Designing a minibinder against a cyanobacterial rhodanese domain

The surface this binder covers is made largely of loops, edged by short stretches of helix, on a rhodanese domain-containing protein from Cyanobacteriota. It takes in the target's N-terminus and mixes exposed hydrophobic side chains with charged groups and accessible backbone. All structures and binding outcomes here are computational predictions, and none comes from an assay.

Target sequence: MIIIPEPLKSQSRVFDLKKRLDWGEPAFTLIDVRSREAFNSSHITGAVSLVLAELVERALFNLELVRDIYVYGSNDEETATAVDLLIKAGYQNVAVLLGGLAAWKGAGFPIEGNSTVVA

The 87-residue starting binder: QSAFEEFFELLESMGNEEFLRQFKLDFRRYRRRLKEFKPEEIEEKREFKEYYLDRNWEFLRSHFKRFGYSSDFAEDVKKDLKKAVFQ

Structure prediction before any mutation:
């Protein structure tokens, strides 16, 4: 019998997310609620760009309510705002990713984006 | 064209590009994890494939209700997904 990963913690560290990614766990989503420009510059590998103003509409259109969702914004306050909006919209398993992109980079974990290209 | 491909083309046409990229990334991670099972871990590998299938099915199933697709079409998509997962 395989070992199923622990349930999503409402306050999650980047190491917690990295473990799930390494395990190959499917059907969770990482949402970057920063501006599209910030996302395009650099973002956590596998993040989906849903800017805060469009977050709830785009999430409801694309994602089932029972999905595990990790969120990060420009700072923990923006992240908490986004998480509250998703919870109020009916999402059952939503977590703040503490420290967001900065914490992810600080741990040496992979990023994507156009910032790797020097003009 | 399979029912699975037809459904994914519908999602693409509705501007869901980022979420379809998420599916592709999930599948890439899945394939990487499959390579990490030891030869003696046959049952664990099978259980992992079934877990992966079940979790991705919830995502697809939620869209069938919203778009009004029949249960027969949904079953065809599930069969196609199962083939992709277990190949």

The binder faces the target mainly with helices 2 and 3. Each candidate is compared with the parent sequence, the best design up to that point, which changes only when a mutation is carried forward. Target residues are always marked as such; all others belong to the binder.

1. Problem: What does E44W, in helix 3, do to binding? Solution: Computed binding goes down. E44 rests against target I2, near the end of the target chain, whereas the tryptophan candidate cannot be placed on the target with confidence. A bulky, rigid ring may fit this edge less well than a flexible glutamate.

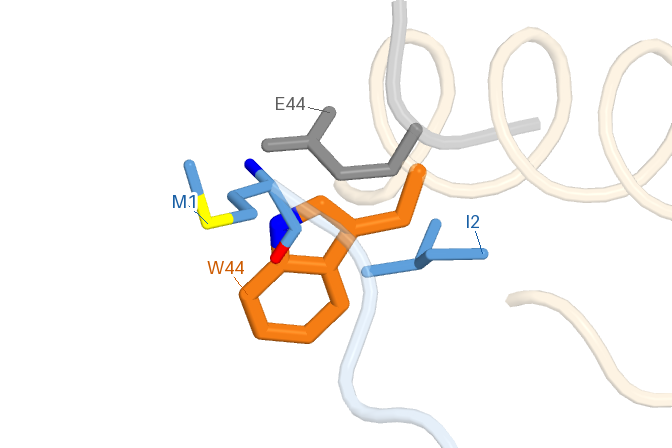
E44W beside target M1 and I2, with the old side chain in gray, the new one in orange and target residues in blue. Each close-up shows one of several predicted models, with close polar atoms joined by dashes; the discussion ignores those that don't recur across predictions.

2. Problem: How does R33L, in helix 2, fare? Solution: It is predicted to be strongly deleterious. R33 lies against target W23 and hydrogen-bonds to its backbone, and with leucine no reliable binding arrangement emerges. Arginine offers both a long stem for packing and a polar tip, so leucine probably falls short in reach and hydrogen bonding.

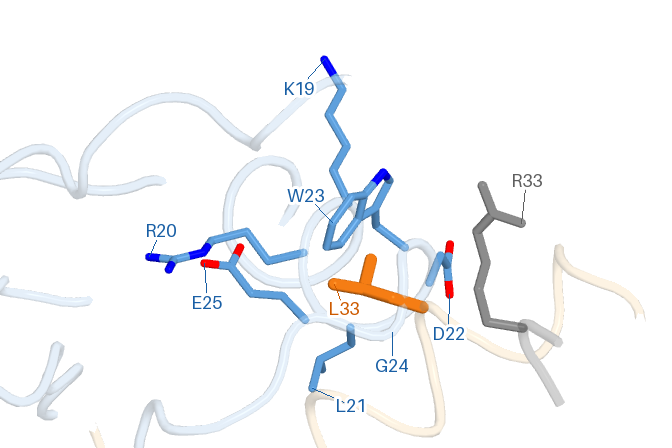
R33L, overlaid on the earlier design's pose, near target L21, D22, W23 and G24.

3. Problem: Does R21K, in helix 2, change the prediction? Solution: Computed binding stays about level. R21 forms a hydrogen bond to the backbone of target A47 and a salt bridge with target E112, while lysine only grazes target F39 and A47. Those polar contacts apparently add little in this parent sequence, which keeps R21.

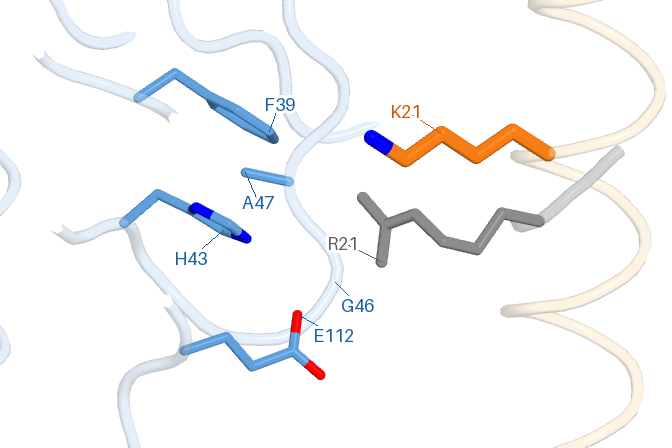
R21K near target F39, A47 and E112.

4. Problem: What follows from E18I, early in helix 2? Solution: Computed binding goes up. E18 makes salt bridges with target R36 and R58 and touches target V48; isoleucine gives up the bridges and packs against target V48 and N62. The gain comes even though F19 and H63 lose contacts with target N62, and R55 with target A27. Covering the patch around target V48 with a nonpolar group seems worth more than pairing exposed charges. E18I is carried forward.

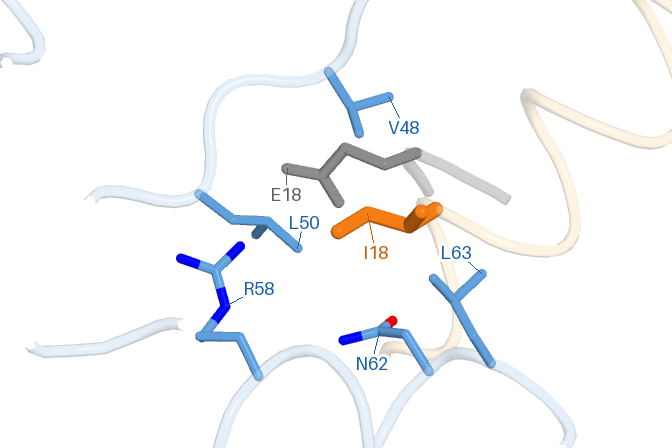
E18I, with the old binder overlaid on the new pose, among target V48, L50, R58 and N62.

5. Problem: What is the effect of E17D, at the start of helix 2? Solution: The mutation is predicted to be neutral. E17 only brushes target N62, while aspartate forms a salt bridge with target R58 and I18 reaches target L50. The new bridge may earn little because water competes for exposed charges. E17 stays.

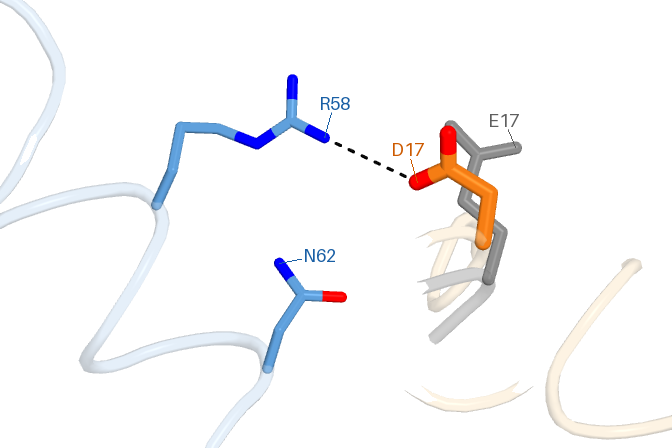
E17D beside target R58 and N62.

6. Problem: How does Q22E/N56T, spanning helices 2 and 3, compare? Solution: Computed binding goes up sharply. Glutamate, like glutamine, hydrogen-bonds to and packs against target T29, and position 56 barely reaches target P26 either way. Elsewhere, I18 gains packing with target L50, R21 with target V48, and the F19 backbone bonds to target N62. Helix 2 may be seated better, but the mutated residues' own contacts do not explain the gain, and neither can be credited alone. Both enter the parent sequence.

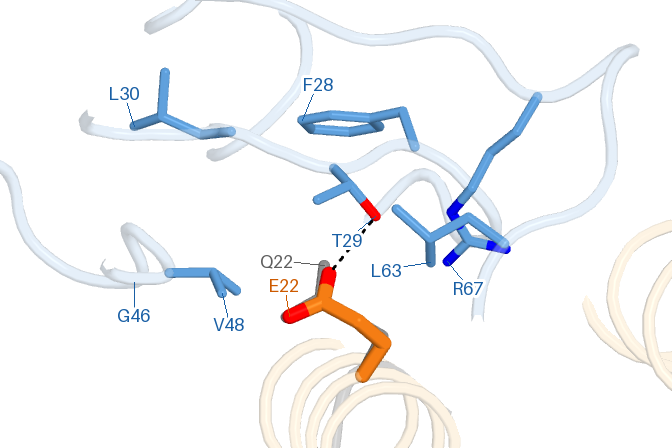
Q22E with target T29 and nearby F28, V48 and R67.

7. Problem: What happens with N16Q, in the loop before helix 2? Solution: There is no appreciable change in computed binding. Both amides hydrogen-bond to the backbone of target F61, and glutamine also packs against that residue. Preserving the bond may matter more than the extra carbon. N16 is retained.

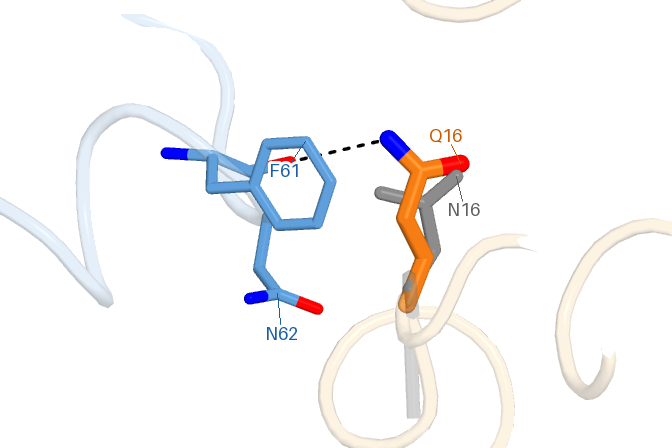
N16Q next to target F61 and N62.

8. Problem: What does the helix 2 pair F19L/R29Y do? Solution: Computed binding goes down steeply. The F19 backbone bonds to target N62, but L19 holds no stable contact; tyrosine at 29 packs against target L21 as arginine does. N16 loses its bond to target F61, and I18 its packing with target L50 and backbone bond to target N62. New H63 contacts with target L63 and E64 do not compensate. The start of helix 2 appears to loosen, though either mutation could be responsible.

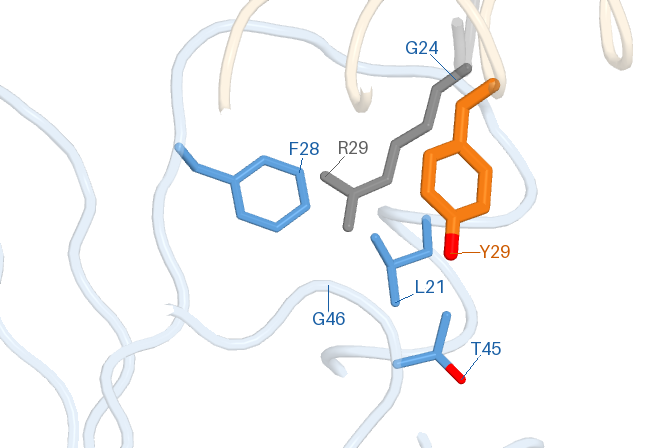
R29Y near target L21, G24 and F28.

9. Problem: How does E17P, at the start of helix 2, turn out? Solution: The prediction is strongly deleterious. Only a faint contact with target N62 disappears at position 17 itself, but the flanking N16 and I18 lose their hydrogen bonds to target F61 and N62. Proline restricts the backbone and lacks an amide hydrogen, so it probably disturbs the geometry these neighbors need.

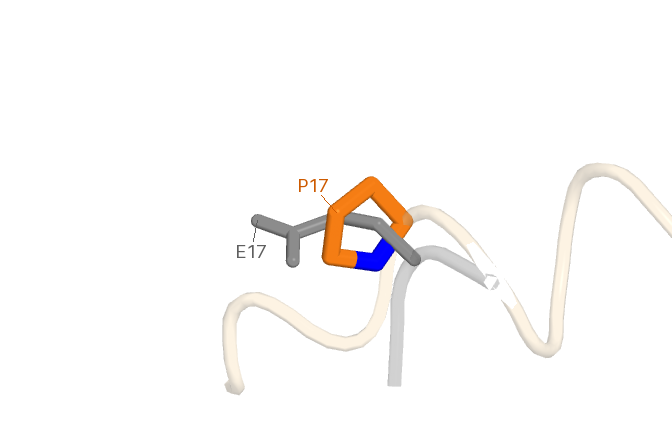
E17P, with no target residue close enough to be drawn.

10. Problem: What comes of R21Y/F48L, in helices 2 and 3? Solution: Computed binding goes down by a wide margin. Tyrosine packs against target G46 and V48 but lacks arginine's bond to the target A47 backbone. Leucine, like F48, touches target W23. R66 gains a bond to the target L63 backbone, while F19 loses its bond to target N62. Since R21K also drops the bond to target A47 and is neutral, tyrosine's bulk or leucine's smaller surface seems a likelier cause; the pair cannot distinguish them.

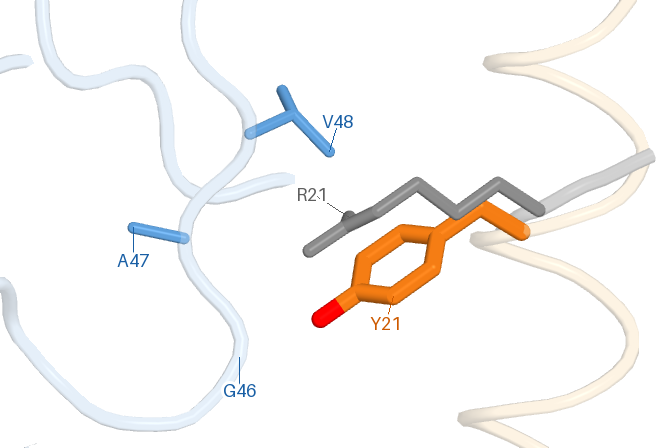
R21Y against target G46, A47 and V48.

11. Problem: How does binding respond to E17S in helix 2 with R66W in helix 3? Solution: A large drop in computed binding results. Serine loses the light touch on target N62, and tryptophan trades R66's hydrogen bond to the target L60 backbone for packing against target F61. D26 gains a salt bridge with target R67 and H63 a bond to the target N62 backbone. However, I18 loses its contact with target L50 and its bond to target N62, and R21 leaves target V48. The binder seems to shift, for which neither mutation can be singled out.

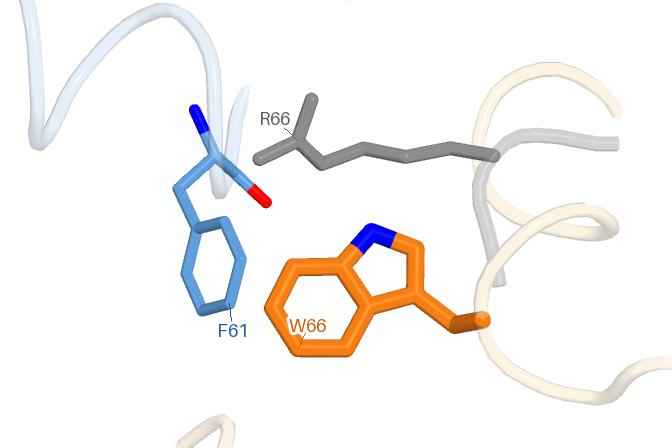
R66W beside target F61, with the old binder overlaid on the new pose.

12. Problem: What is the outcome of L20V/E47A, in helices 2 and 3? Solution: Together they are predicted to be highly deleterious. Position 20 has no lasting target contact with either side chain. E47 packs against target M1 and I2 and hydrogen-bonds to their backbone, whereas alanine keeps only the packing with target I2. R21 also leaves target V48, and R32 loses its bond to the target L21 backbone. A weaker hold on the target's N-terminus is a plausible cause, although valine could also unsettle helix 2.

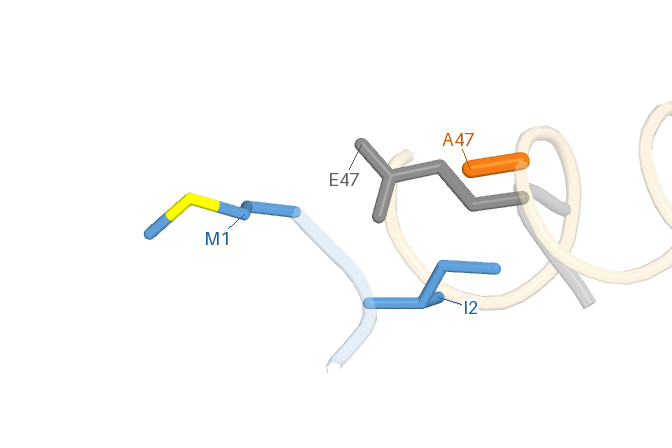
E47A beside target M1 and I2.

13. Problem: What does N16S do in the loop before helix 2? Solution: Computed binding goes down. Serine merely skims target F61 and N62, losing asparagine's bond to the target F61 backbone, and the I18 backbone bond to target N62 goes too. Given that glutamine is tolerated, serine is probably too short to make the link.

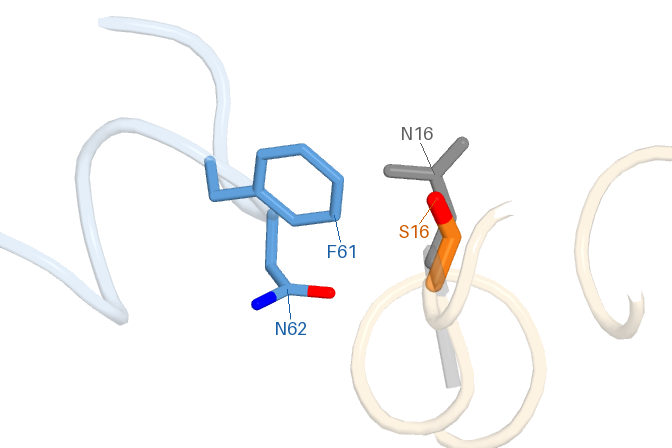
N16S near target F61 and N62.

14. Problem: How does F59V, in helix 3, affect binding? Solution: It is predicted to be beneficial. Phenylalanine packs against target E64 and R67, and valine against target E64 alone. Less contact does better here, perhaps because a compact side chain sits more easily beside these charged residues than an aromatic ring. F59V joins the parent sequence.

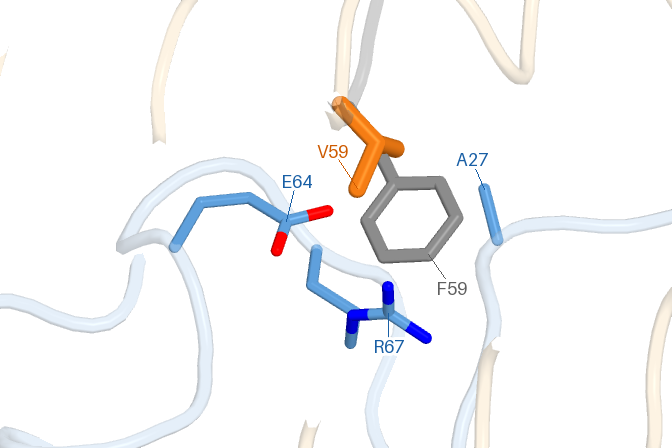
F59V near target A27, E64 and R67.

15. Problem: What results from S62K, in helix 3? Solution: Computed binding goes down. Serine hardly meets target E64, while lysine packs against target E64 and V66 without forming a salt bridge. T56 gains contact with target P26, and I18 loses contact with target R58. The long side chain may nudge the binder out of its preferred position.

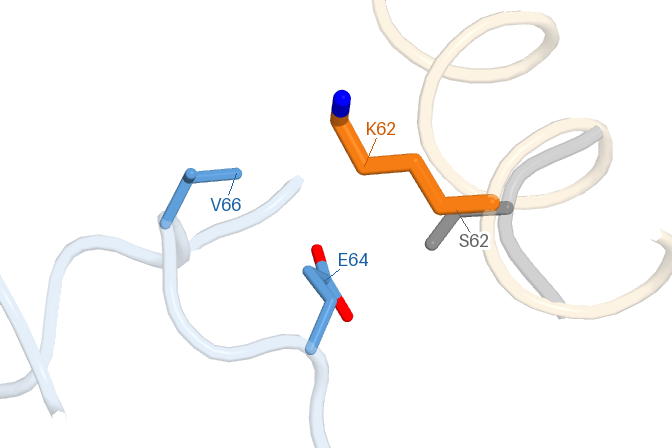
S62K beside target E64 and V66.

16. Problem: And S62T, at the same site? Solution: This mutation is predicted to be neutral. Threonine, like serine, makes only glancing contact with target E64, suggesting that a small hydroxyl side chain leaves this edge undisturbed. S62 remains.

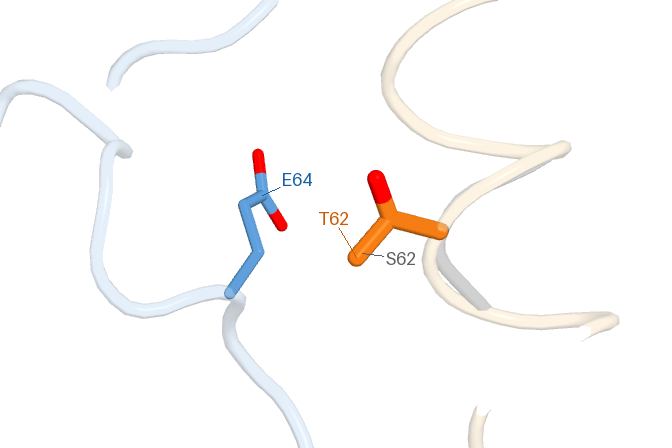
S62T beside target E64.

17. Problem: How does E22D/V59M, in helices 2 and 3, perform? Solution: Computed binding goes down markedly. Aspartate keeps glutamate's hydrogen bond and packing with target T29, while methionine swaps valine's contact with target E64 for target A27 and R67. I18 loses packing with target R58, L25 with target G46, and F19 its bond to target N62. A shorter acid could pull helix 2 out of place, or renewed bulk at 59 could crowd the interface; the effects are not separable.

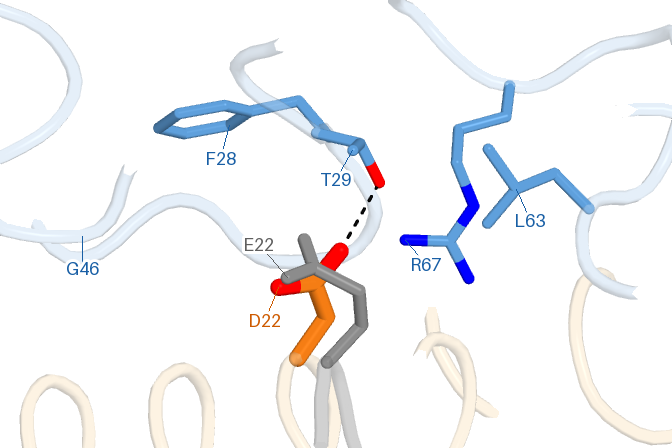
E22D with target T29 and nearby F28, G46 and R67.

The best design overall is candidate 14, carrying E18I/Q22E/N56T/F59V. Its predicted binding is far better than the starting binder's, and its interface is modelled with confidence.

Final sequence: QSAFEEFFELLESMGNEIFLREFKLDFRRYRRRLKEFKPEEIEEKREFKEYYLDRTWEVLRSHFKRFGYSSDFAEDVKKDLKKAVFQ

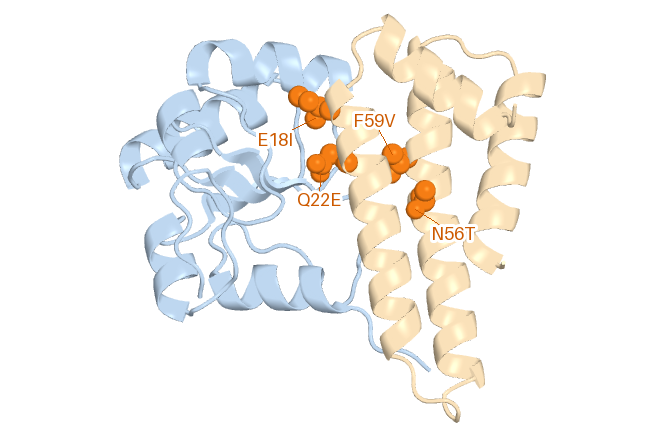
The whole final complex, with the target in pale blue, the binder in pale orange and side chains that differ from the start as orange spheres.

The predictions favor a binder that holds the start of helix 2 against target F61 and N62. That calls for an amide side chain at 16 and a backbone at 18 and 19 positioned for hydrogen bonding. Position 18 does better with hydrophobic isoleucine, which finally contacts target V48, L50, R58 and N62, than with glutamate. E22, bonding to target T29, is favored in combination with T56.

Across the rest of the modelled interface, R33, F48 and Y51 gather around target W23, while D26, Y52 and R55 cover target P26. E44 and E47 meet the target's N-terminus, and R66 and F67 meet target L60 and F61. Of these, single mutations support only the long, polar-tipped arginine at 33 and glutamate at 44. Beside target E64, the predictions favor small residues: valine at 59 and serine or threonine at 62.

They argue against serine at 16, proline at 17, leucine at 33, tryptophan at 44 and lysine at 62, and more tentatively against the mutations that lose only in pairs. On this surface, they favor well-fitted packing and hydrogen bonds involving the backbone over added bulk or extra salt bridges.